A glutamate on a helix of the target, a DUF4936 family protein from Bacillales, meets the starting nanobody in two ways: it pairs with a lysine and lies against valines.

Target sequence: MLTVFIEYKLDTEKRSHALRLLTSMAGRMEAMGAHQYRLMEGLDQPGLFVETFEVETVQIYEEIKANRLADQDFCDCISGGAAKLHVWAFRPA

Starting nanobody: QLQLVESGGGLVQAGGSMRLSCAASRNTNNMRMGWHRQAPGKQRELVAKIVATVTNYADSVKGRFTISRDNTKNTVYLQMNSLKVEDTAVYYCAAYDYNVASDYWGQGTQVTVSS

Predicted complex (target, then binder):
């Protein structure tokens, strides 16, 4: 089981549009094989977001990472665009 | 309300090459696209899939087949090289839309590899 983190800062002017897109993100990630999806915003850093979820395989992680980086509508809401969508996977230590 | 149309199938000699095309009726950028095949008397099996830029292949075709996509044409391709008689099947294009959790299938195209 791998834990995935997705981190980005939303462009202030596109926050409302991004949050609308995010209302369906849990379902979309679950359809791709994610479990235990959570969306969080920085307590002291408004507009900084972290999504976290678990996946069973590296293949599922790679597919999700590629899908998210290619999602132009969402990435256009990120300050700095797709280059600032940070995606990592971690295994239990 | 997504339509998939395969083309490019036919008869080919063993060792030859063939390219299949799958034209989609609308943008498929956020979908898993793939090719499946069904040989006579066998179950339908995944051949290749593509999610954004990430590809995956069945072991039986790895190194011989290549899936690719052209998003400007809403088209997915399967380049098949070094064809074997065992590759003879009806090939189906498939799409899975993650936003609505729905599958879409083409009607299939016959590929026949003769020795």
């Amino acid at each position: 089981m791998l834990t995935v983190f997705i981190e980005y800062k939303l462009d202030t002017e596109k926050r409302s549009h991004a949050l609308r897109l995010l209302t369906s993100m849990a379902g979309r990630m679950e359809a791709m094989g994610a479990h235990q999806y959570r969306l969080m915003e920085g307590l002291d850093q408004p507009g900084l977001f972290v999504e976290t979820f678990e996946v069973e395989t590296v293949q599922i992680y790679e597919e999700i990472k590629a899908n998210r980086l290619a999602d132009q509508d969402f990435c256009d809401c990120i300050s700095g665009g797709a280059a600032k969508l940070h995606v990592w996977a971690f295994r239990p230590a | 309300q997504l339509q998939l149309v395969e083309s490019g199938g036919g008869l080919v000699q063993a060792g030859g090459s063939m390219r299949l095309s799958c034209a989609a009726s609308r943008n498929t950028n956020n979908m898993r696209m793939g090719w499946h095949r069904q040989a006579p008397g066998k179950q339908r099996e995944l051949v290749a899939k593509i999610v954004a830029t990430v590809t995956n292949y069945a072991d039986s075709v790895k190194g011989r087949f290549t899936i690719s996509r052209d998003n400007t044409k809403n088209t997915v391709y399967l380049q098949m090289n070094s064809l074997k008689v065992e590759d003879t099947a009806v090939y189906y294009c498939a799409a899975y839309d993650y936003n609505v959790a729905s599958d879409y299938w083409g009607q299939g195209t016959q590929v026949t590899v003769s020795s």

Numbering runs sequentially along each chain, not by an antibody scheme. The glutamate is target E63, and its partners are K49, V51 and V54 in the binder's CDR2 loop. All structures and changes in binding described here are computed predictions, not measurements. Each trial alters the template, meaning the best design so far, and substitutions are always in the binder.

## Trial 1

Problem: What do V51→K and A52→L in CDR2 do together with Y98→I in CDR3?

Solution: The variant is predicted to bind far more weakly. In the template, V51 rests on target E63, A52 on target A66, and Y98 on target A31 and M32. Longer CDR2 side chains may crowd the helix, but the variant has no reliable placement to confirm this.

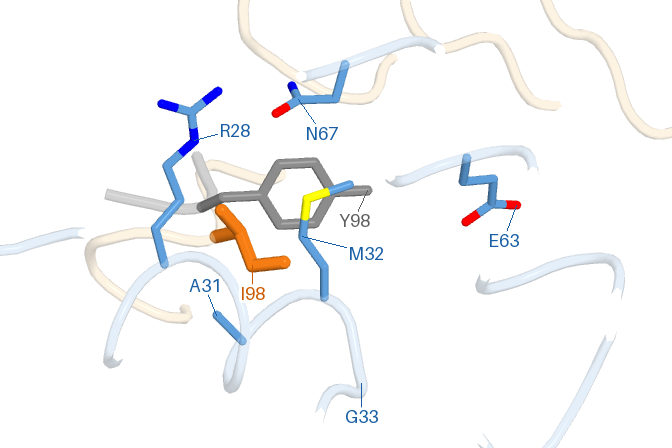
Y98→I, overlaid on the template's pose near target A31 and M32, with the old side chain gray, the new one orange and target residues blue. These views use one predicted model apiece and draw its polar contacts as dashes; the discussion ignores those that don't recur across predictions.

## Trial 2

Problem: How does CDR2 respond to A52→G, T53→S and N56→D?

Solution: Predicted binding is much weaker. Binder A52 and, faintly, T53 touch target A66, while N56 hydrogen-bonds to target Q59. The new contacts are uncertain, though an aspartate may be unwelcome near the target's acidic E62 and E63.

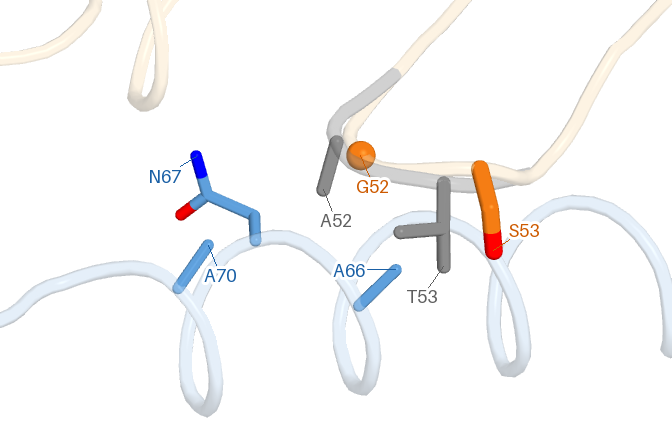
A52→G and T53→S beside target A66, N67 and A70.

## Trial 3

Problem: What follows from N30→Y in CDR1, with A52→Y and V54→L?

Solution: This design is expected to bind far more weakly. Binder N30 grazes target R28, N67 and D71, while A52 and V54 lie along the helix around target A66. Every replacement is larger, so crowding could explain why no dependable pose emerges.

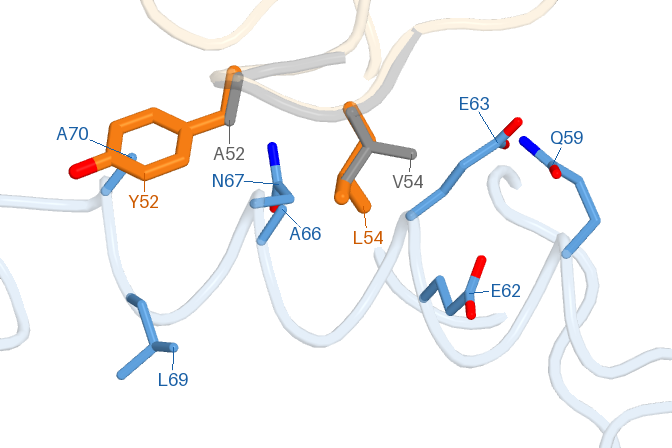
V54→L and A52→Y, overlaid on the template's pose near target E62, E63 and A66.

## Trial 4

Problem: What happens with V54→R, N56→D and, in CDR3, S102→R?

Solution: Modelled binding weakens sharply. Binder V54 fits against target E62, E63 and A66, N56 bonds to target Q59, and S102 has no lasting partner. Arginine suits the nearby charge but may be too long for valine's place; the uncertain structure leaves this open.

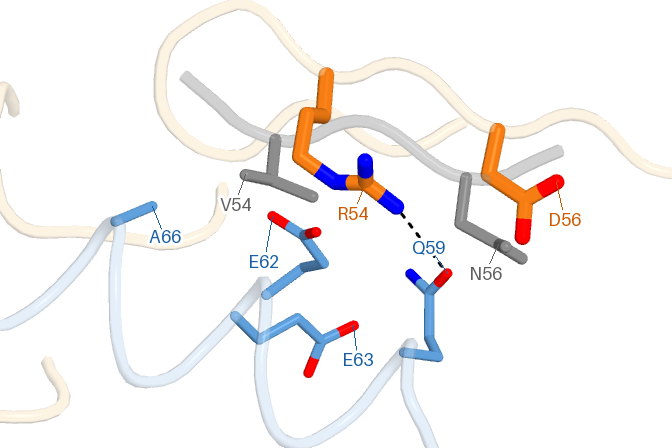
V54→R and N56→D beside target Q59, E62, E63 and A66.

## Trial 5

Problem: How do N30→R, K49→H and N56→T fare?

Solution: The nanobody is predicted to bind far more weakly, and its position becomes unclear. Histidine is shorter than lysine and mostly neutral, so it probably loses the salt bridge to target E63. The changes beside target R28 and Q59 could also contribute.

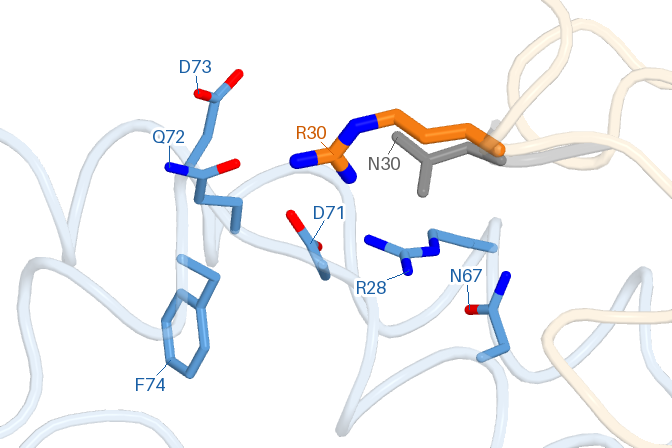
N30→R, overlaid on the template's pose near target R28, N67 and D71.

## Trial 6

Problem: What comes of V51→Y, A52→Q and N56→L?

Solution: Much weaker binding is predicted, with no trustworthy pose. Larger side chains replace the small ones facing target E63 and A66, and leucine's side chain cannot hydrogen-bond to target Q59. Either effect might unseat CDR2.

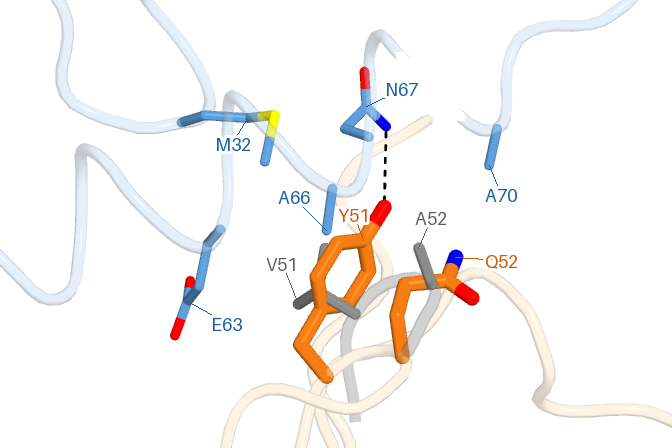
V51→Y and A52→Q beside target E63, A66 and N67.

## Trial 7

Problem: What does N30→T do alone?

Solution: The variant is predicted to bind more tightly and becomes the template. Where asparagine only brushes the target, T30 makes a backbone hydrogen bond to target N67 and sits against D71. Its compact, branched shape may seat CDR1 better. Elsewhere, binder N56 loses its packing against target Q59 but keeps the hydrogen bond.

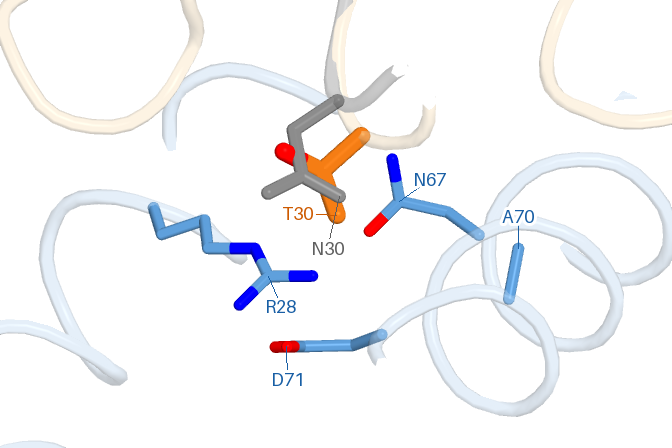
N30→T beside target R28, N67 and D71.

## Trial 8

Problem: What is the effect of N56→T with Y96→L and A101→K in CDR3?

Solution: Predicted binding tightens, and all three substitutions carry forward. Binder T56 keeps the hydrogen bond to target Q59. L96 gives up tyrosine's faint touch on target A31, while K101 reaches that residue as alanine does not. Lysine's long hydrocarbon stem may help, but its share cannot be separated.

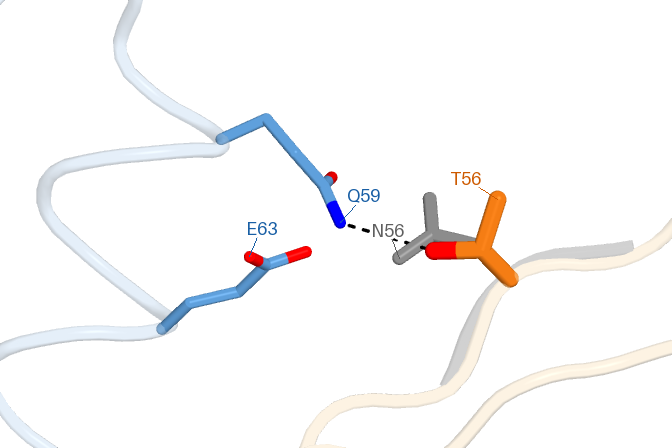
N56→T beside target Q59 and E63.

## Trial 9

Problem: How does the template take T30→S, V54→K and T56→N?

Solution: The result is expected to bind far more weakly and cannot be placed reliably. Serine lacks the methyl group of T30, which now lies against target R28 and D71, and lysine replaces a compact contact with target E62 and E63. These are likelier causes than N56, which earlier templates accommodate.

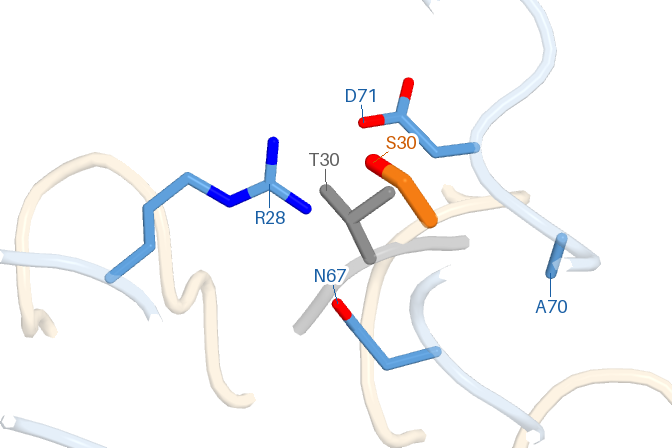
T30→S beside target R28, N67 and D71.

## Trial 10

Problem: What does V54→H do by itself?

Solution: Computed binding is far weaker. Valine nestles against target E62 and E63, whereas histidine leaves the complex without a clear arrangement. The spot seems to suit a small aliphatic group lying on the glutamates' carbon stems better than a polar ring.

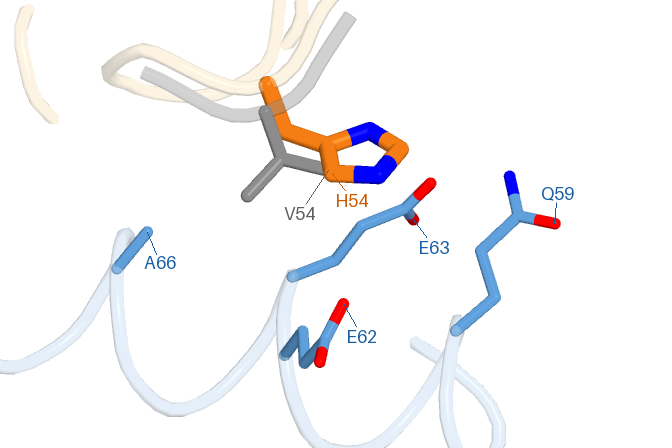
V54→H beside target E62, E63 and A66.

## Trial 11

Problem: Where do A52→G, N99→D in CDR3 and S102→R lead?

Solution: This variant is predicted to bind more tightly and is the new template. Binder N99 only skims target S24 and R28, but D99 forms a salt bridge with R28, a plausible though unisolated source of the gain. G52 trades alanine's packing for a light touch on target A66 and A70, and position 102 still has no steady partner. G52 and R102 also appear in trials 2 and 4, so a losing combination need not condemn each member.

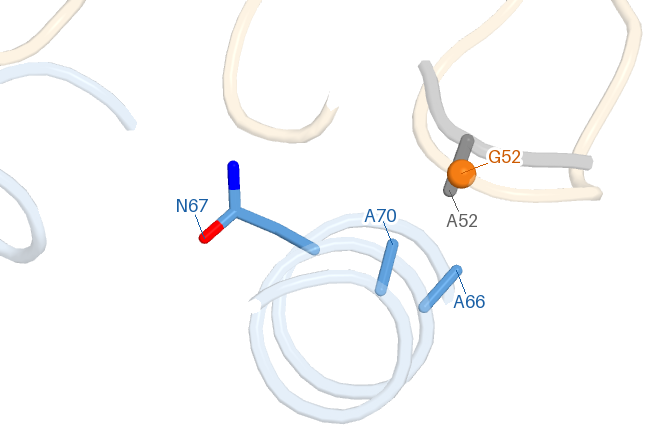
A52→G beside target A66, N67 and A70.

## Trial 12

Problem: What results from N29→L in CDR1, K49→H and Y98→D?

Solution: Binding is predicted to be much weaker. In the template, N29 meets target A70, K49 pairs with target E63, and Y98 covers target A31 and M32. The new geometry is unresolved, but losing a salt bridge and putting charge on a nonpolar patch could both be costly.

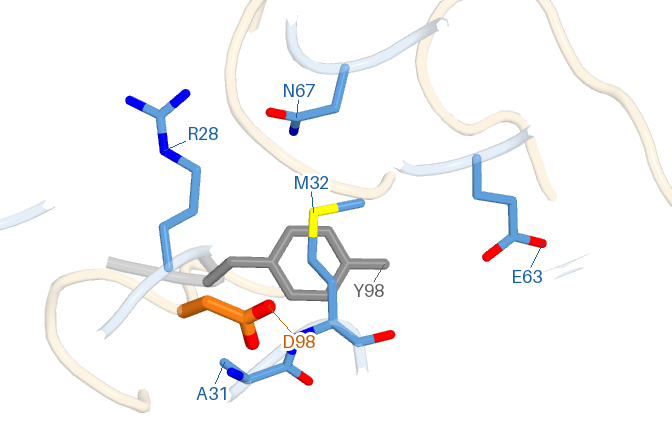
Y98→D, overlaid on the template's pose near target A31 and M32.

## Trial 13

Problem: How do T30→D, Y98→E and D99→N affect the design?

Solution: It is expected to bind far more weakly, with no settled pose. Binder D30 may repel target D71, E98 brings charge to the nonpolar target A31 and M32, and N99 cannot keep the salt bridge to target R28.

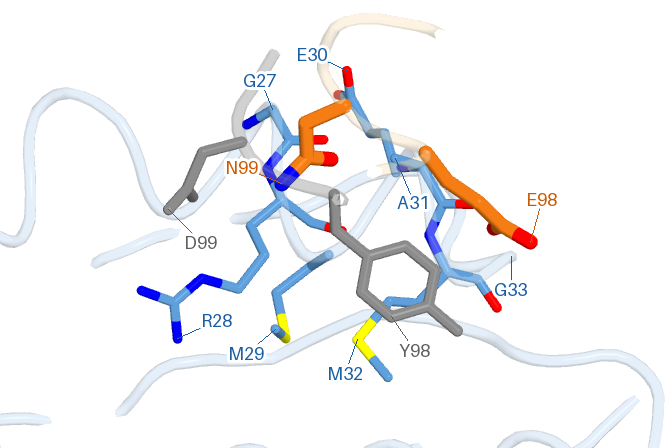
Y98→E and D99→N, overlaid on the template's pose near target R28, A31 and M32.

## Trial 14

Problem: What happens with T30→Q alone?

Solution: Predicted binding drops steeply. Glutamine keeps the backbone hydrogen bond to target N67 and the contact with D71. It no longer packs against target R28, but adds hydrogen bonds to R28, N67 and the backbone of A70. These contacts do not explain the loss, and they show that extra hydrogen bonds need not improve a design.

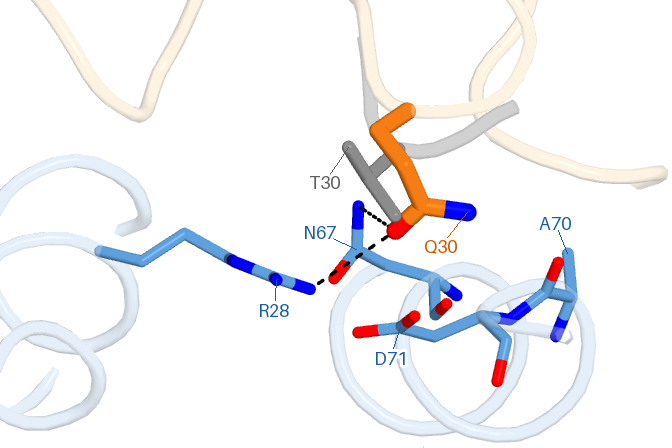
T30→Q beside target R28, N67, A70 and D71.

## Trial 15

Problem: What do T30→E, K49→N and Y98→L bring?

Solution: The variant is modelled to bind far more weakly, and its contacts are uncertain. Binder E30 puts an acid near target D71, and N49 removes the charge that pairs with target E63. Leucine remains nonpolar but may cover target A31 and M32 less well than tyrosine.

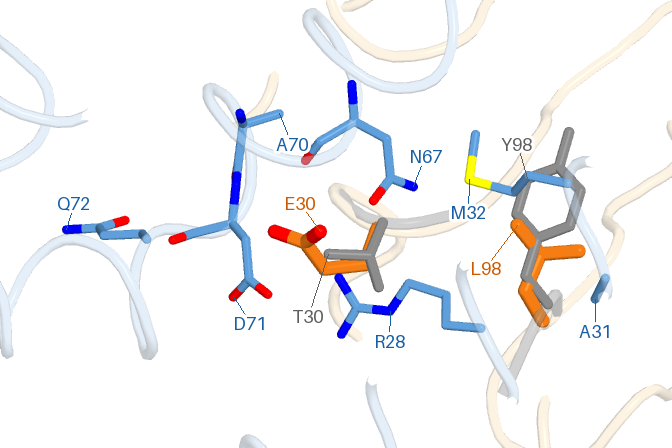
Y98→L and T30→E, overlaid on the template's pose near target A31, M32 and D71.

## Trial 16

Problem: How does V51→T compare with the template?

Solution: It is predicted to bind far more weakly. Threonine keeps valine's contact with target E63 and adds N67. Elsewhere, binder D99 gains packing against target R28, while T56 loses its hydrogen bond to target Q59. That loss, or the cost of burying a hydroxyl in place of a methyl, may be responsible.

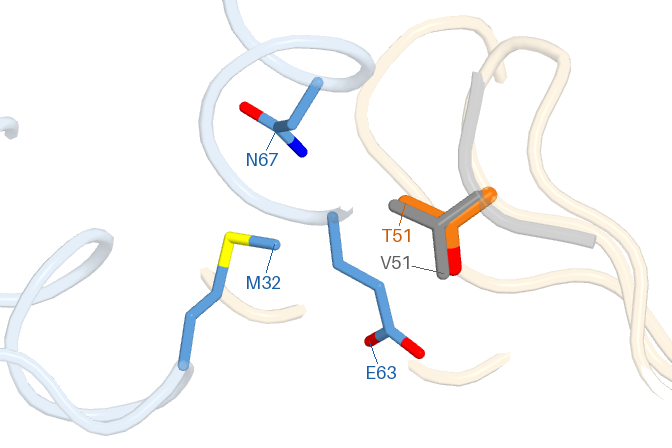
V51→T beside target M32, E63 and N67.

## Trial 17

Problem: What follows from T30→R, Y98→V and D99→R?

Solution: Far weaker binding is predicted, without a reliable pose. Both arginines replace residues that contact target R28, so repulsion is plausible, particularly where D99 supplies a salt bridge. Valine also offers target A31 and M32 less surface than tyrosine.

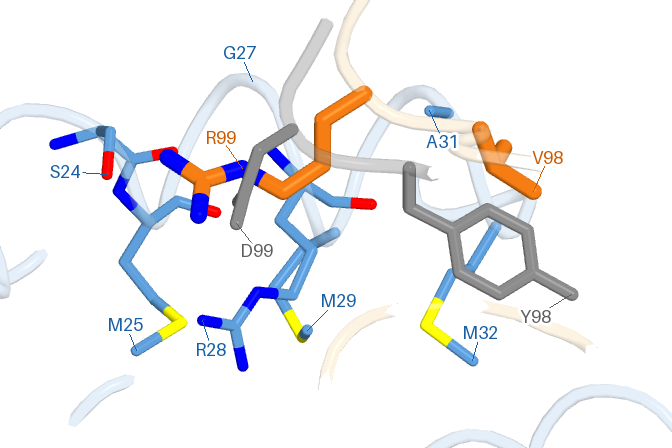
Y98→V and D99→R, overlaid on the template's pose near target R28, A31 and M32.

## Trial 18

Problem: What does T56→V change?

Solution: The variant is predicted to bind more weakly. Threonine hydrogen-bonds to target Q59, whereas the similarly shaped valine merely grazes Q59 and E63. This suggests that the hydroxyl matters here.

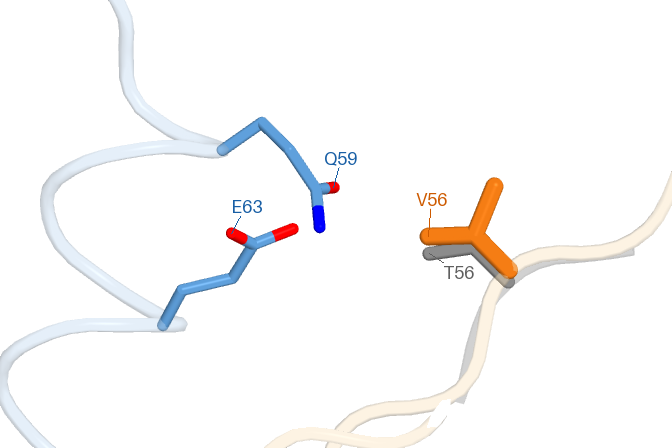
T56→V beside target Q59 and E63.

## What the target wants

The best design is the template from trial 11, predicted to bind far more tightly than the start. It carries N30→T, A52→G, N56→T, Y96→L, N99→D, A101→K and S102→R.

Final sequence: QLQLVESGGGLVQAGGSMRLSCAASRNTNTMRMGWHRQAPGKQRELVAKIVGTVTTYADSVKGRFTISRDNTKNTVYLQMNSLKVEDTAVYYCAALDYDVKRDYWGQGTQVTVSS

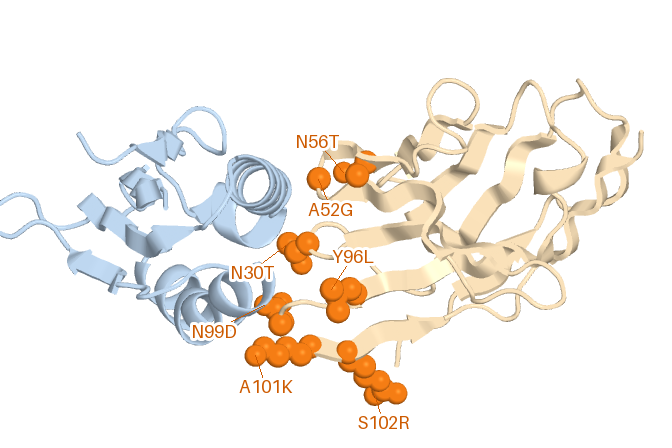
The whole final complex, with the target pale blue, the binder pale orange and side chains that differ from the start as orange spheres.

In CDR2, the predictions favor a positive K49 opposite target E63, compact nonpolar valines at 51 and 54 against the same helix, and a hydrogen-bonding side chain at 56 for target Q59. In CDR1, they favor threonine at 30, set among target R28, N67 and D71, with binder N29 resting on target A70. In CDR3, they favor an aromatic Y98 over target A31 and M32 and an acidic D99 facing target R28, with binder K101 also reaching A31.

Single substitutions give the clearest warnings, arguing against glutamine at binder position 30, threonine at 51, histidine at 54 and valine at 56. Combined substitutions suggest, less firmly, avoiding bulk at 51, 52 and 54, loss of the charge at 49 or the ring at 98, and like charges beside target R28 or D71.